How do you grip a surface that puts greasy side chains right beside charged ones? This largely helical site on a DUF86 domain-containing protein from Pseudomonadota mixes methionine, alanine and proline with several acids and an arginine, and covering a charge without giving it a partner is costly.

Target: MKTSKKNLRTPDYLRHILDAIQQIEAYTSSMDYPAFQESRLILDAVVRNIEIIGEAARNISENDPAFTEQHANIPWEAMYAMRNRLAHGYFAVDARTVWQTIQDDLPELKGQISGVMKAD

Starting nanobody: EVQLVESGGGLVQAGGSLRLFCAASGFAVRDSNVAWLRQAPGKRREWVALIPGGVYTVYAKSVKDRFTISRDNAKNTVSLQMNSLKPEDTAIYFCAKIQGNFSESNASWGQGTQVTVSS

This is the structural model for those sequences.
């Protein structure tokens, strides 16, 4: 019997997002941009975690549209669009774009995801 | 100084169309991540559309295939074409210059333009 990929629920995907953000923080918290730009290993690890975030956001949006409508202040579609940009890249991965996401986007997103998980 | 000024709002019947404009100054729209957001009475502000620098656009699921965001670099404007409007689209629409790739933290905002869709 095949195991359905749709057994995961919204709280599981929210946890995936939060865990991925925390992992990115662990990888990059002691770095500046020049160090980040020069570390192919860290860049690849961060990109993988951003892909996890985007896929989880897509799964919530597809499987639980009432939830994403209730929390439309969270940019569900933009997270998946970023994942698609990185996964299908028509150009080489742009380290500055990834760095901007780490510095400018993920802190607010972490607070938003933590907030909806606490509110049940 | 960064400024954004929205225009084009108004009253329209359900099923109708409107085009919103965002006139930007103090930055070039071609090099920036610009978004439209909206806020209905008693609700939190929500994402509508995003046009980052580069080749892609992003839409909220509720407006996909009805709304189109576009950029005019020569006029330094961003616009939102809204078709097949529904009463649920009634809101104040804001144009914003986004600091990161999708977060509204530290965004620069316009004053908003009212869109009212009657049934």
């Amino acid at each position: 019997m095949k195991t359905s990929k749709k057994n995961l629920r919204t709280p599981d995907y929210l946890r995936h997002i939060l865990d991925a953000i925390q992992q990115i923080e662990a990888y990059t918290s002691s770095m500046d941009y020049p160090a980040f730009q020069e570390s192919r290993l860290i860049l690849d690890a961060v990109v993988r975690n951003i892909e996890i975030i985007g896929e989880a956001a897509r799964n919530i949006s597809e499987n639980d549209p009432a939830f994403t409508e209730q929390h439309a202040n969270i940019p569900w579609e933009a997270m998946y669009a970023m994942r698609n940009r990185l996964a299908h890249g028509y150009f080489a991965v742009d380290a500055r774009t990834v760095w901007q996401t780490i510095q400018d986007d993920l802190p607010e997103l972490k607070g938003q995801i933590s907030g909806v998980m606490k509110a049940d | 100084e960064v400024q954004l000024v929205e225009s084009g709002g108004g009253l329209v019947q359900a099923g109708g169309s409107l085009r919103l404009f965002c006139a930007a100054s103090g930055f070039a729209v071609r090099d920036s991540n610009v978004a439209w957001l909206r806020q209905a009475p008693g609700k939190r502000r929500e994402w509508v559309a995003l046009i980052p620098g580069g080749v892609y656009t992003v839409y909220a699921k509720s407006v996909k295939d009805r709304f189109t965001i576009s950029r005019d670099n020569a006029k330094n404007t961003v616009s939102l074409q809204m078709n097949s409007l529904k009463p649920e689209d009634t809101a104040i629409y804001f144009c914003a210059k986004i600091q990161g790739n999708f977060s509204e933290s530290n965004a620069s905002w316009g004053q908003g333009t009212q869109v009212t869709v009657s049934s």

Nothing here is measured, as the structures and outcomes all come from computation. Numbering is sequential along each chain, and every swap is in the binder.

## Mutant 1: Pro52Trp

Pro52, in CDR2, has no steady target contact. It would seem that Pro52Trp leaves predicted affinity far higher, so it carries forward. The indole lies against target Ala78, Ala81, Met82 and Arg85, probably covering surface that proline cannot reach.

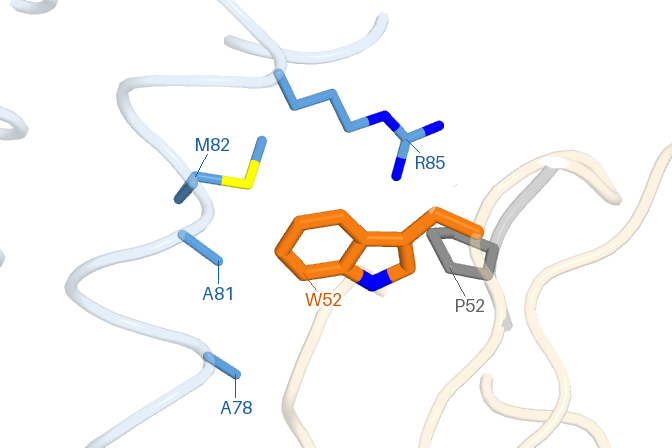
Pro52Trp, old side chain gray and new orange, with target Ala78, Ala81, Met82 and Arg85 in blue. Here and below, any dashes link polar atoms that lie close in one sampled model; the text follows the consensus of the predictions, so the two can differ.

## Mutant 2: Tyr56Arg and Phe102Ser

Tyr56 hydrogen-bonds to target Asn84, while Phe102, in CDR3, nestles among target residues including Pro75, Met79, Met82 and Leu109. Against the running best, the pair is predicted far worse. No reliable pose emerges. Losing the ring is a plausible cause, but neither swap is isolated.

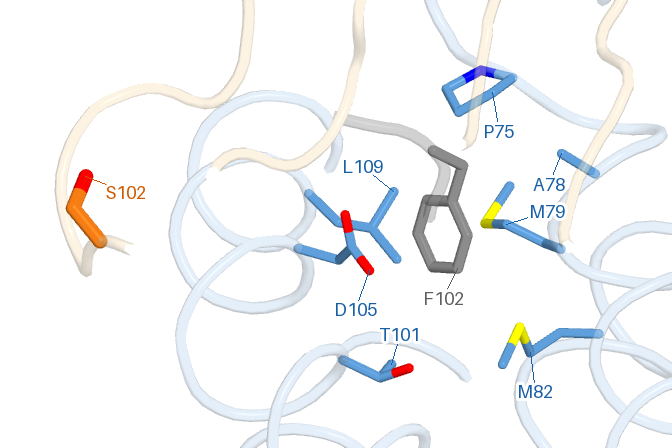
Phe102Ser laid onto the earlier pose, with target Pro75, Met79, Met82 and Leu109.

## Mutant 3: Trp52Gln and Gly100Phe

Trp52 covers the patch around target Met82, and Gly100, in CDR3, only grazes target Asp104 and Asp105. What happens to modelled binding is that it drops sharply. The placement is too uncertain to show which swap matters.

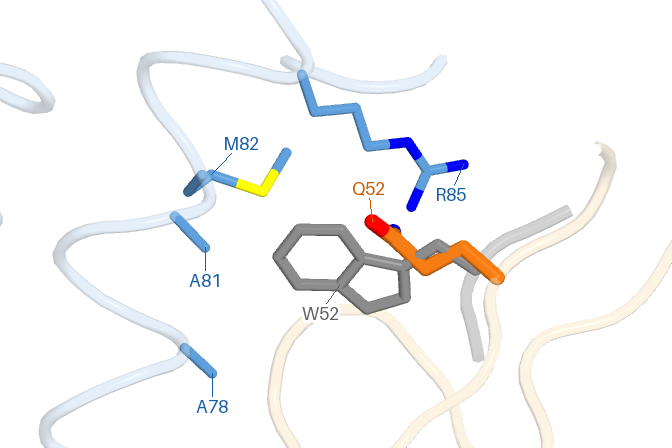
Trp52Gln laid onto the earlier pose, with target Ala78, Ala81, Met82 and Arg85.

## Mutant 4: Trp52Gln and Ser103Asn

The same tryptophan goes, along with Ser103, which hydrogen-bonds to target Asp104, Asp105 and Glu108. The expected effect on affinity is strongly detrimental. Again there is no dependable pose; lost indole packing may contribute, but so may the asparagine.

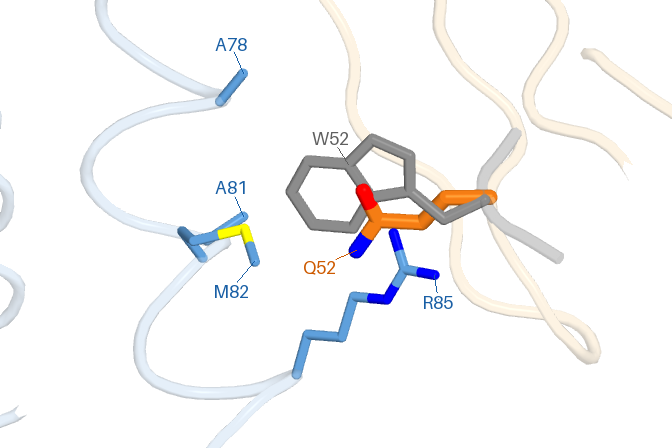
Trp52Gln from this pair on the earlier pose, with target Ala78, Ala81, Met82 and Arg85.

## Mutant 5: Gly100Phe

Now Gly100, skimming target Asp104 and Asp105, changes alone. It would seem that Gly100Phe leaves predicted affinity far lower. No trustworthy contacts explain why, though the loop may struggle to accommodate a phenyl ring.

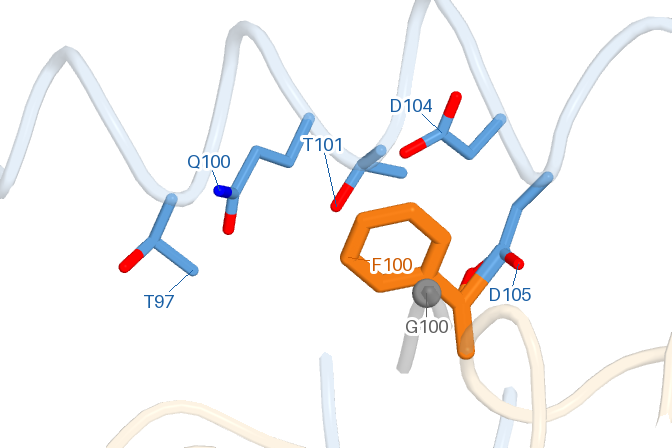
Gly100Phe with target Thr97, Gln100, Thr101, Asp104 and Asp105.

## Mutant 6: Tyr56Glu

Tyr56, in CDR2, hydrogen-bonds to target Asn84. Compared with the running best, Tyr56Glu is predicted better, and it is kept. The glutamate forms a salt bridge with target Arg85, and that charge pairing likely outweighs the lost bond.

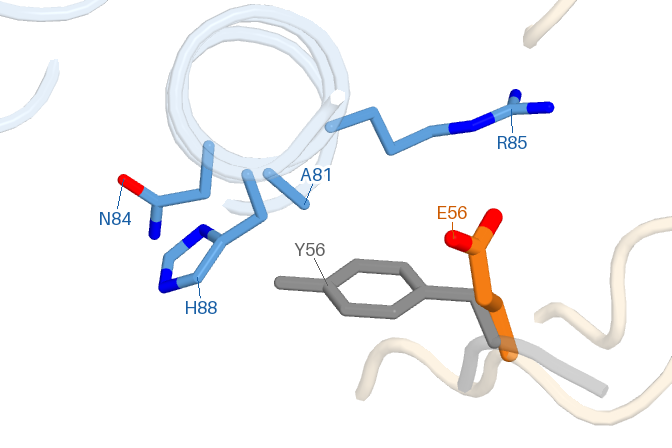
Tyr56Glu with target Ala81, Asn84, Arg85 and His88.

## Mutant 7: Gly100Tyr

Gly100 still just brushes target Asp104 and Asp105. With Gly100Tyr, computed binding goes down steeply. The ring meets target Met82 and Thr101, but binder Asn101 loses its hydrogen bond to target Arg85, suggesting that the added packing disturbs its neighbor.

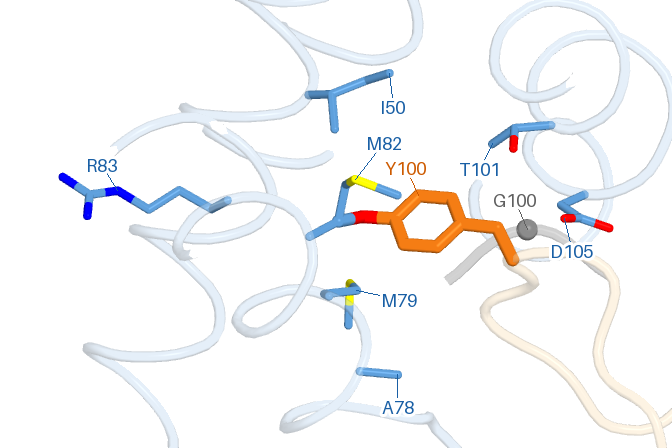
Gly100Tyr, the old binder laid onto the new pose, with target Met79, Met82, Thr101 and Asp105.

## Mutant 8: Asn101Asp

Binder Asn101 hydrogen-bonds to target Arg85, Thr101 and Asp105. The predicted effect on affinity is severely detrimental. Aspartate gains a salt bridge to Arg85 but sits close to the negative Asp105. A neutral amide, able to both donate and accept hydrogen bonds, probably fits better between opposite charges.

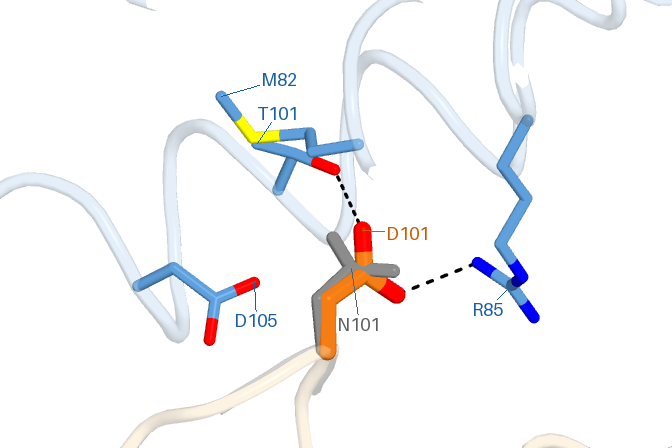
Asn101Asp with target Met82, Arg85, Thr101 and Asp105.

## Mutant 9: Ser103Thr

Ser103 hydrogen-bonds to target Asp104, Asp105 and Glu108. Ser103Thr seems to leave predicted affinity about where it was, so serine stays. Threonine keeps the bond to the Asp104 backbone and adds one to Asp105, while bonds from the loop to Glu108 are lost. It looks like an even trade.

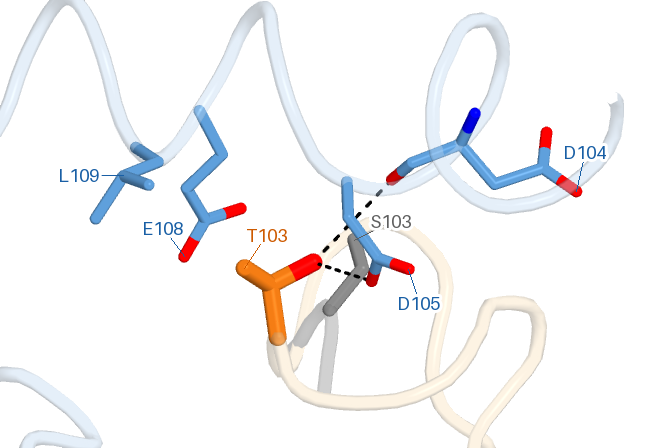
Ser103Thr with target Asp104, Asp105, Glu108 and Leu109.

## Mutant 10: Ser103Gln

The same serine links the target's Asp104 backbone and Glu108. Against the running best, Ser103Gln is predicted worse. Glutamine reaches target Pro75 and Gln112 but gives up both of those bonds, so a short hydroxyl probably suits this spot better.

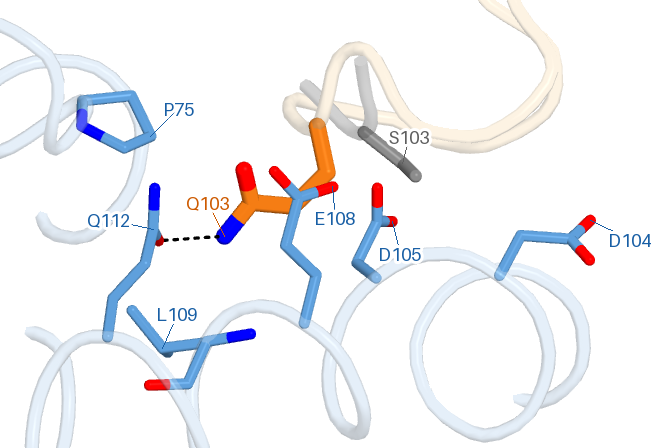
Ser103Gln with target Pro75, Asp104, Glu108 and Gln112.

## Mutant 11: Phe102Ile

Phe102 rests against target Pro75, Ala78, Met79, Met82, Asp105 and Leu109. What happens to modelled binding with Phe102Ile is that it goes down. Isoleucine misses Met79 and Leu109, which suggests that the ring's reach matters as well as its greasiness.

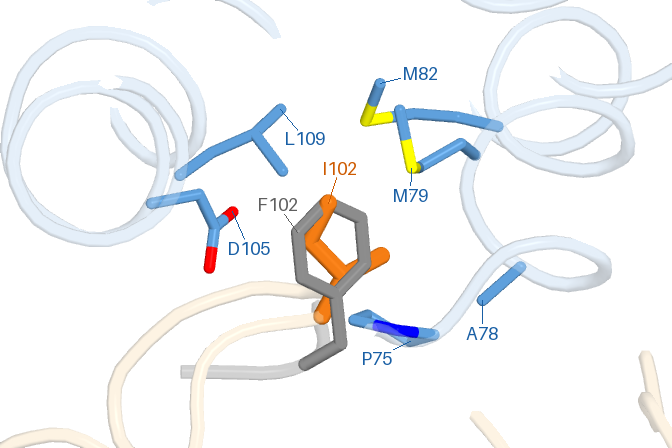
Phe102Ile with target Pro75, Met79, Met82 and Leu109.

## Mutant 12: Ile98Leu and Glu104Ile

Ile98 has no lasting target contact. Binder Glu104 bonds through its backbone to target Glu108, bringing two acids close together. The expected effect on affinity is beneficial, and both swaps carry forward. Ile104 keeps the backbone bond without the repulsion, while Leu98 still makes no steady contact. Charge relief is the likelier explanation, though the swaps are not tested separately.

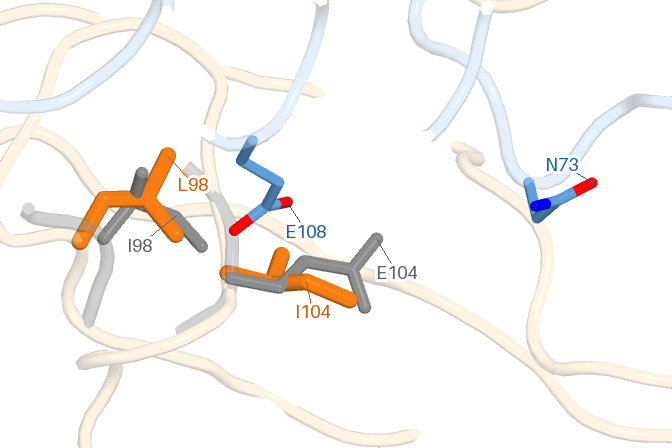
Glu104Ile and Ile98Leu with target Asn73 and Glu108.

## Mutant 13: Ile104Thr and Ser105Ala

Both old residues hydrogen-bond to target Glu108. It would seem that the pair leaves predicted affinity roughly unchanged, and it is not kept. Thr104 adds a bond to Glu108 while Ala105 merely touches it, so gain and loss may cancel.

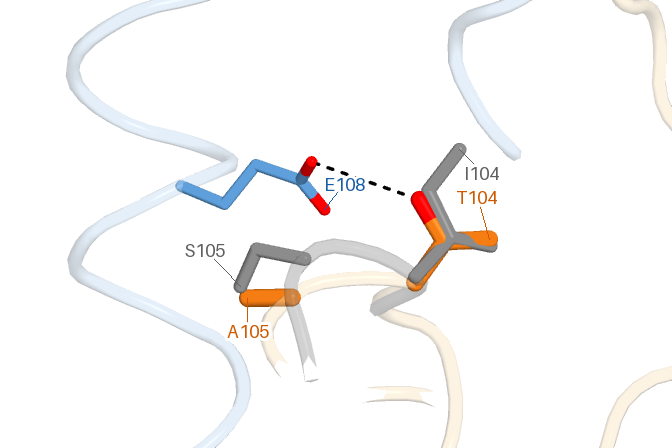
Ser105Ala and Ile104Thr with target Glu108.

## Mutant 14: Ser103Ile

Ser103 now hydrogen-bonds to the target's Asp105 and the backbone of its Asp104. Beside the running best, Ser103Ile is predicted worse. Isoleucine reaches target Leu109 but loses the hydroxyl's bonds, apparently a poor exchange among acids.

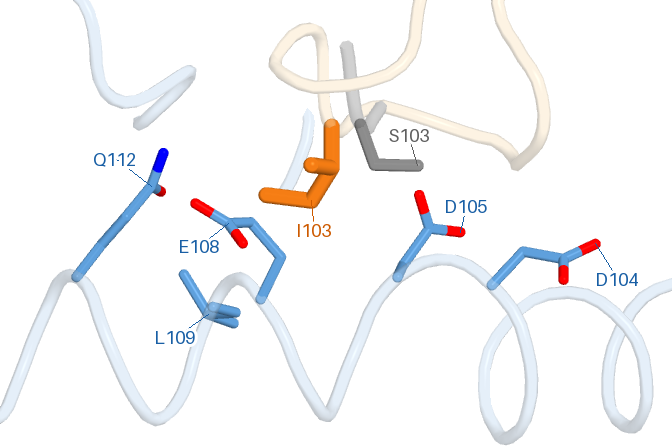
Ser103Ile with target Asp104, Asp105, Glu108 and Leu109.

## Mutant 15: Trp52Gln

Trp52 lies across target Ala81, Met82 and Arg85. With Trp52Gln alone, computed binding goes down. Glutamine hardly reaches Arg85, supporting the idea that this patch needs a broad side chain.

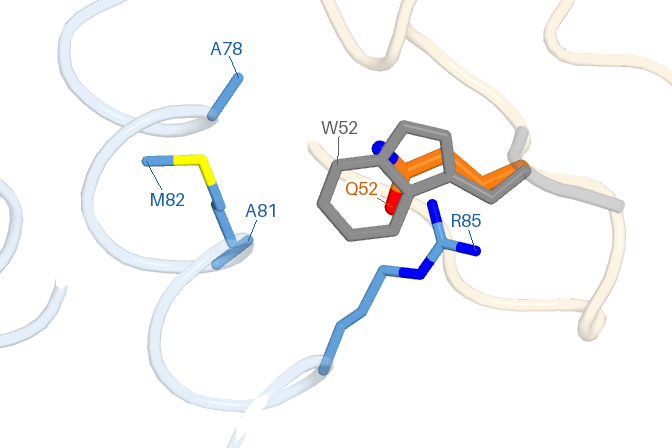
Trp52Gln with target Ala78, Ala81, Met82 and Arg85.

## Mutant 16: Gly100His

Gly100 makes only glancing contact with target Gln100, Asp104 and Asp105. Little or no effect on affinity is expected, so glycine stays. Histidine hydrogen-bonds to target Thr97 and Thr101, while neighboring contacts shift. Those bonds may offset the cost of a ring in a way that phenylalanine and tyrosine do not, although those two are tested on earlier designs.

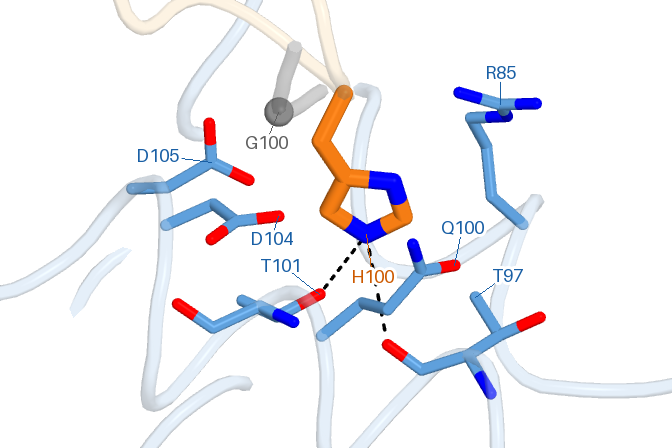
Gly100His with target Thr97, Gln100, Thr101 and Asp105.

## Mutant 17: Tyr59Leu

Tyr59, in CDR2, only brushes target Glu77. Tyr59Leu appears to leave predicted affinity about where it was, and is not kept. Leucine makes the same faint contact, so the position is probably peripheral.

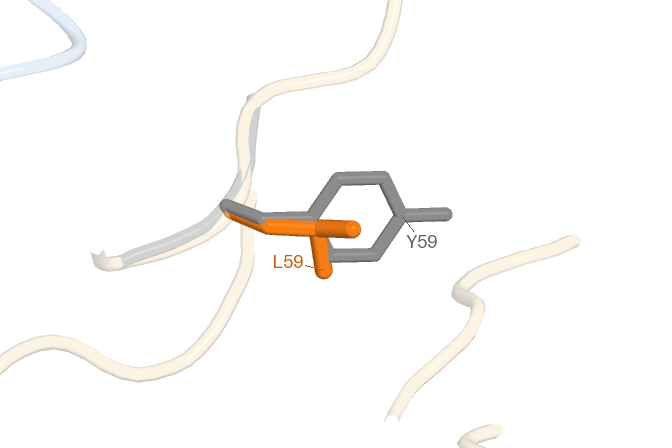
Tyr59Leu, with no target residue close enough to draw.

## Mutant 18: Trp52Leu and Ser103Gly

Trp52 covers target Ala81, Met82 and Arg85, and Ser103 bonds to target Asp104 and Asp105. Against the running best, the pair is predicted worse. Leucine retains only Arg85, and glycine only its backbone bond to Asp105. Either loss could be responsible.

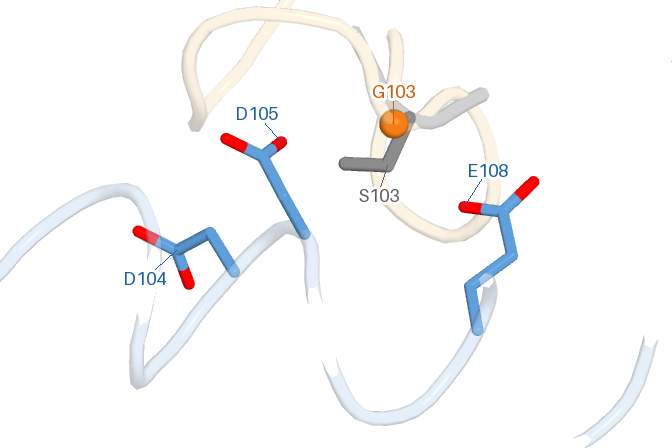
Ser103Gly with target Asp104, Asp105 and Glu108.

## What this target wants

The best design carries Pro52Trp, Tyr56Glu, Ile98Leu and Glu104Ile. It has a confidently modelled interface and is predicted to bind far better than the start.

Final nanobody: EVQLVESGGGLVQAGGSLRLFCAASGFAVRDSNVAWLRQAPGKRREWVALIWGGVETVYAKSVKDRFTISRDNAKNTVSLQMNSLKPEDTAIYFCAKLQGNFSISNASWGQGTQVTVSS

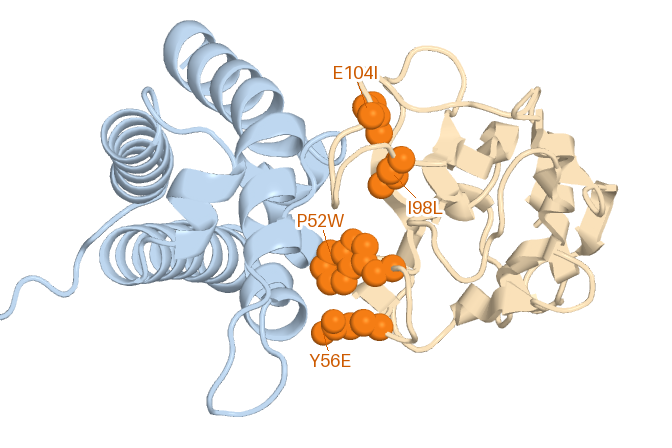
The final complex, target pale blue and binder pale orange, with side chains that differ from the start as orange spheres.

The predictions favor two aromatic anchors on the binder: Trp52 over target Ala81, Met82 and Arg85, and Phe102 among target Pro75, Met82 and Leu109. Around them they favor neutral hydrogen bonders, namely an amide at 101 between target Arg85 and Asp105, and serine or threonine at 103. The backbone at binder positions 104 and 105 holds target Glu108. Framework Trp47 contacts the target's Ala72 to Pro75 loop, though no swap tests it.

Charge seems to depend on placement. Glutamate is favored at binder position 56, although its salt bridge to target Arg85 is not among the final model's contacts. The predictions argue against an acid at binder position 101, and less certainly at 104. They also disfavor smaller anchors, glutamine or isoleucine at 103, and phenylalanine or tyrosine at 100, where glycine and histidine do about equally well.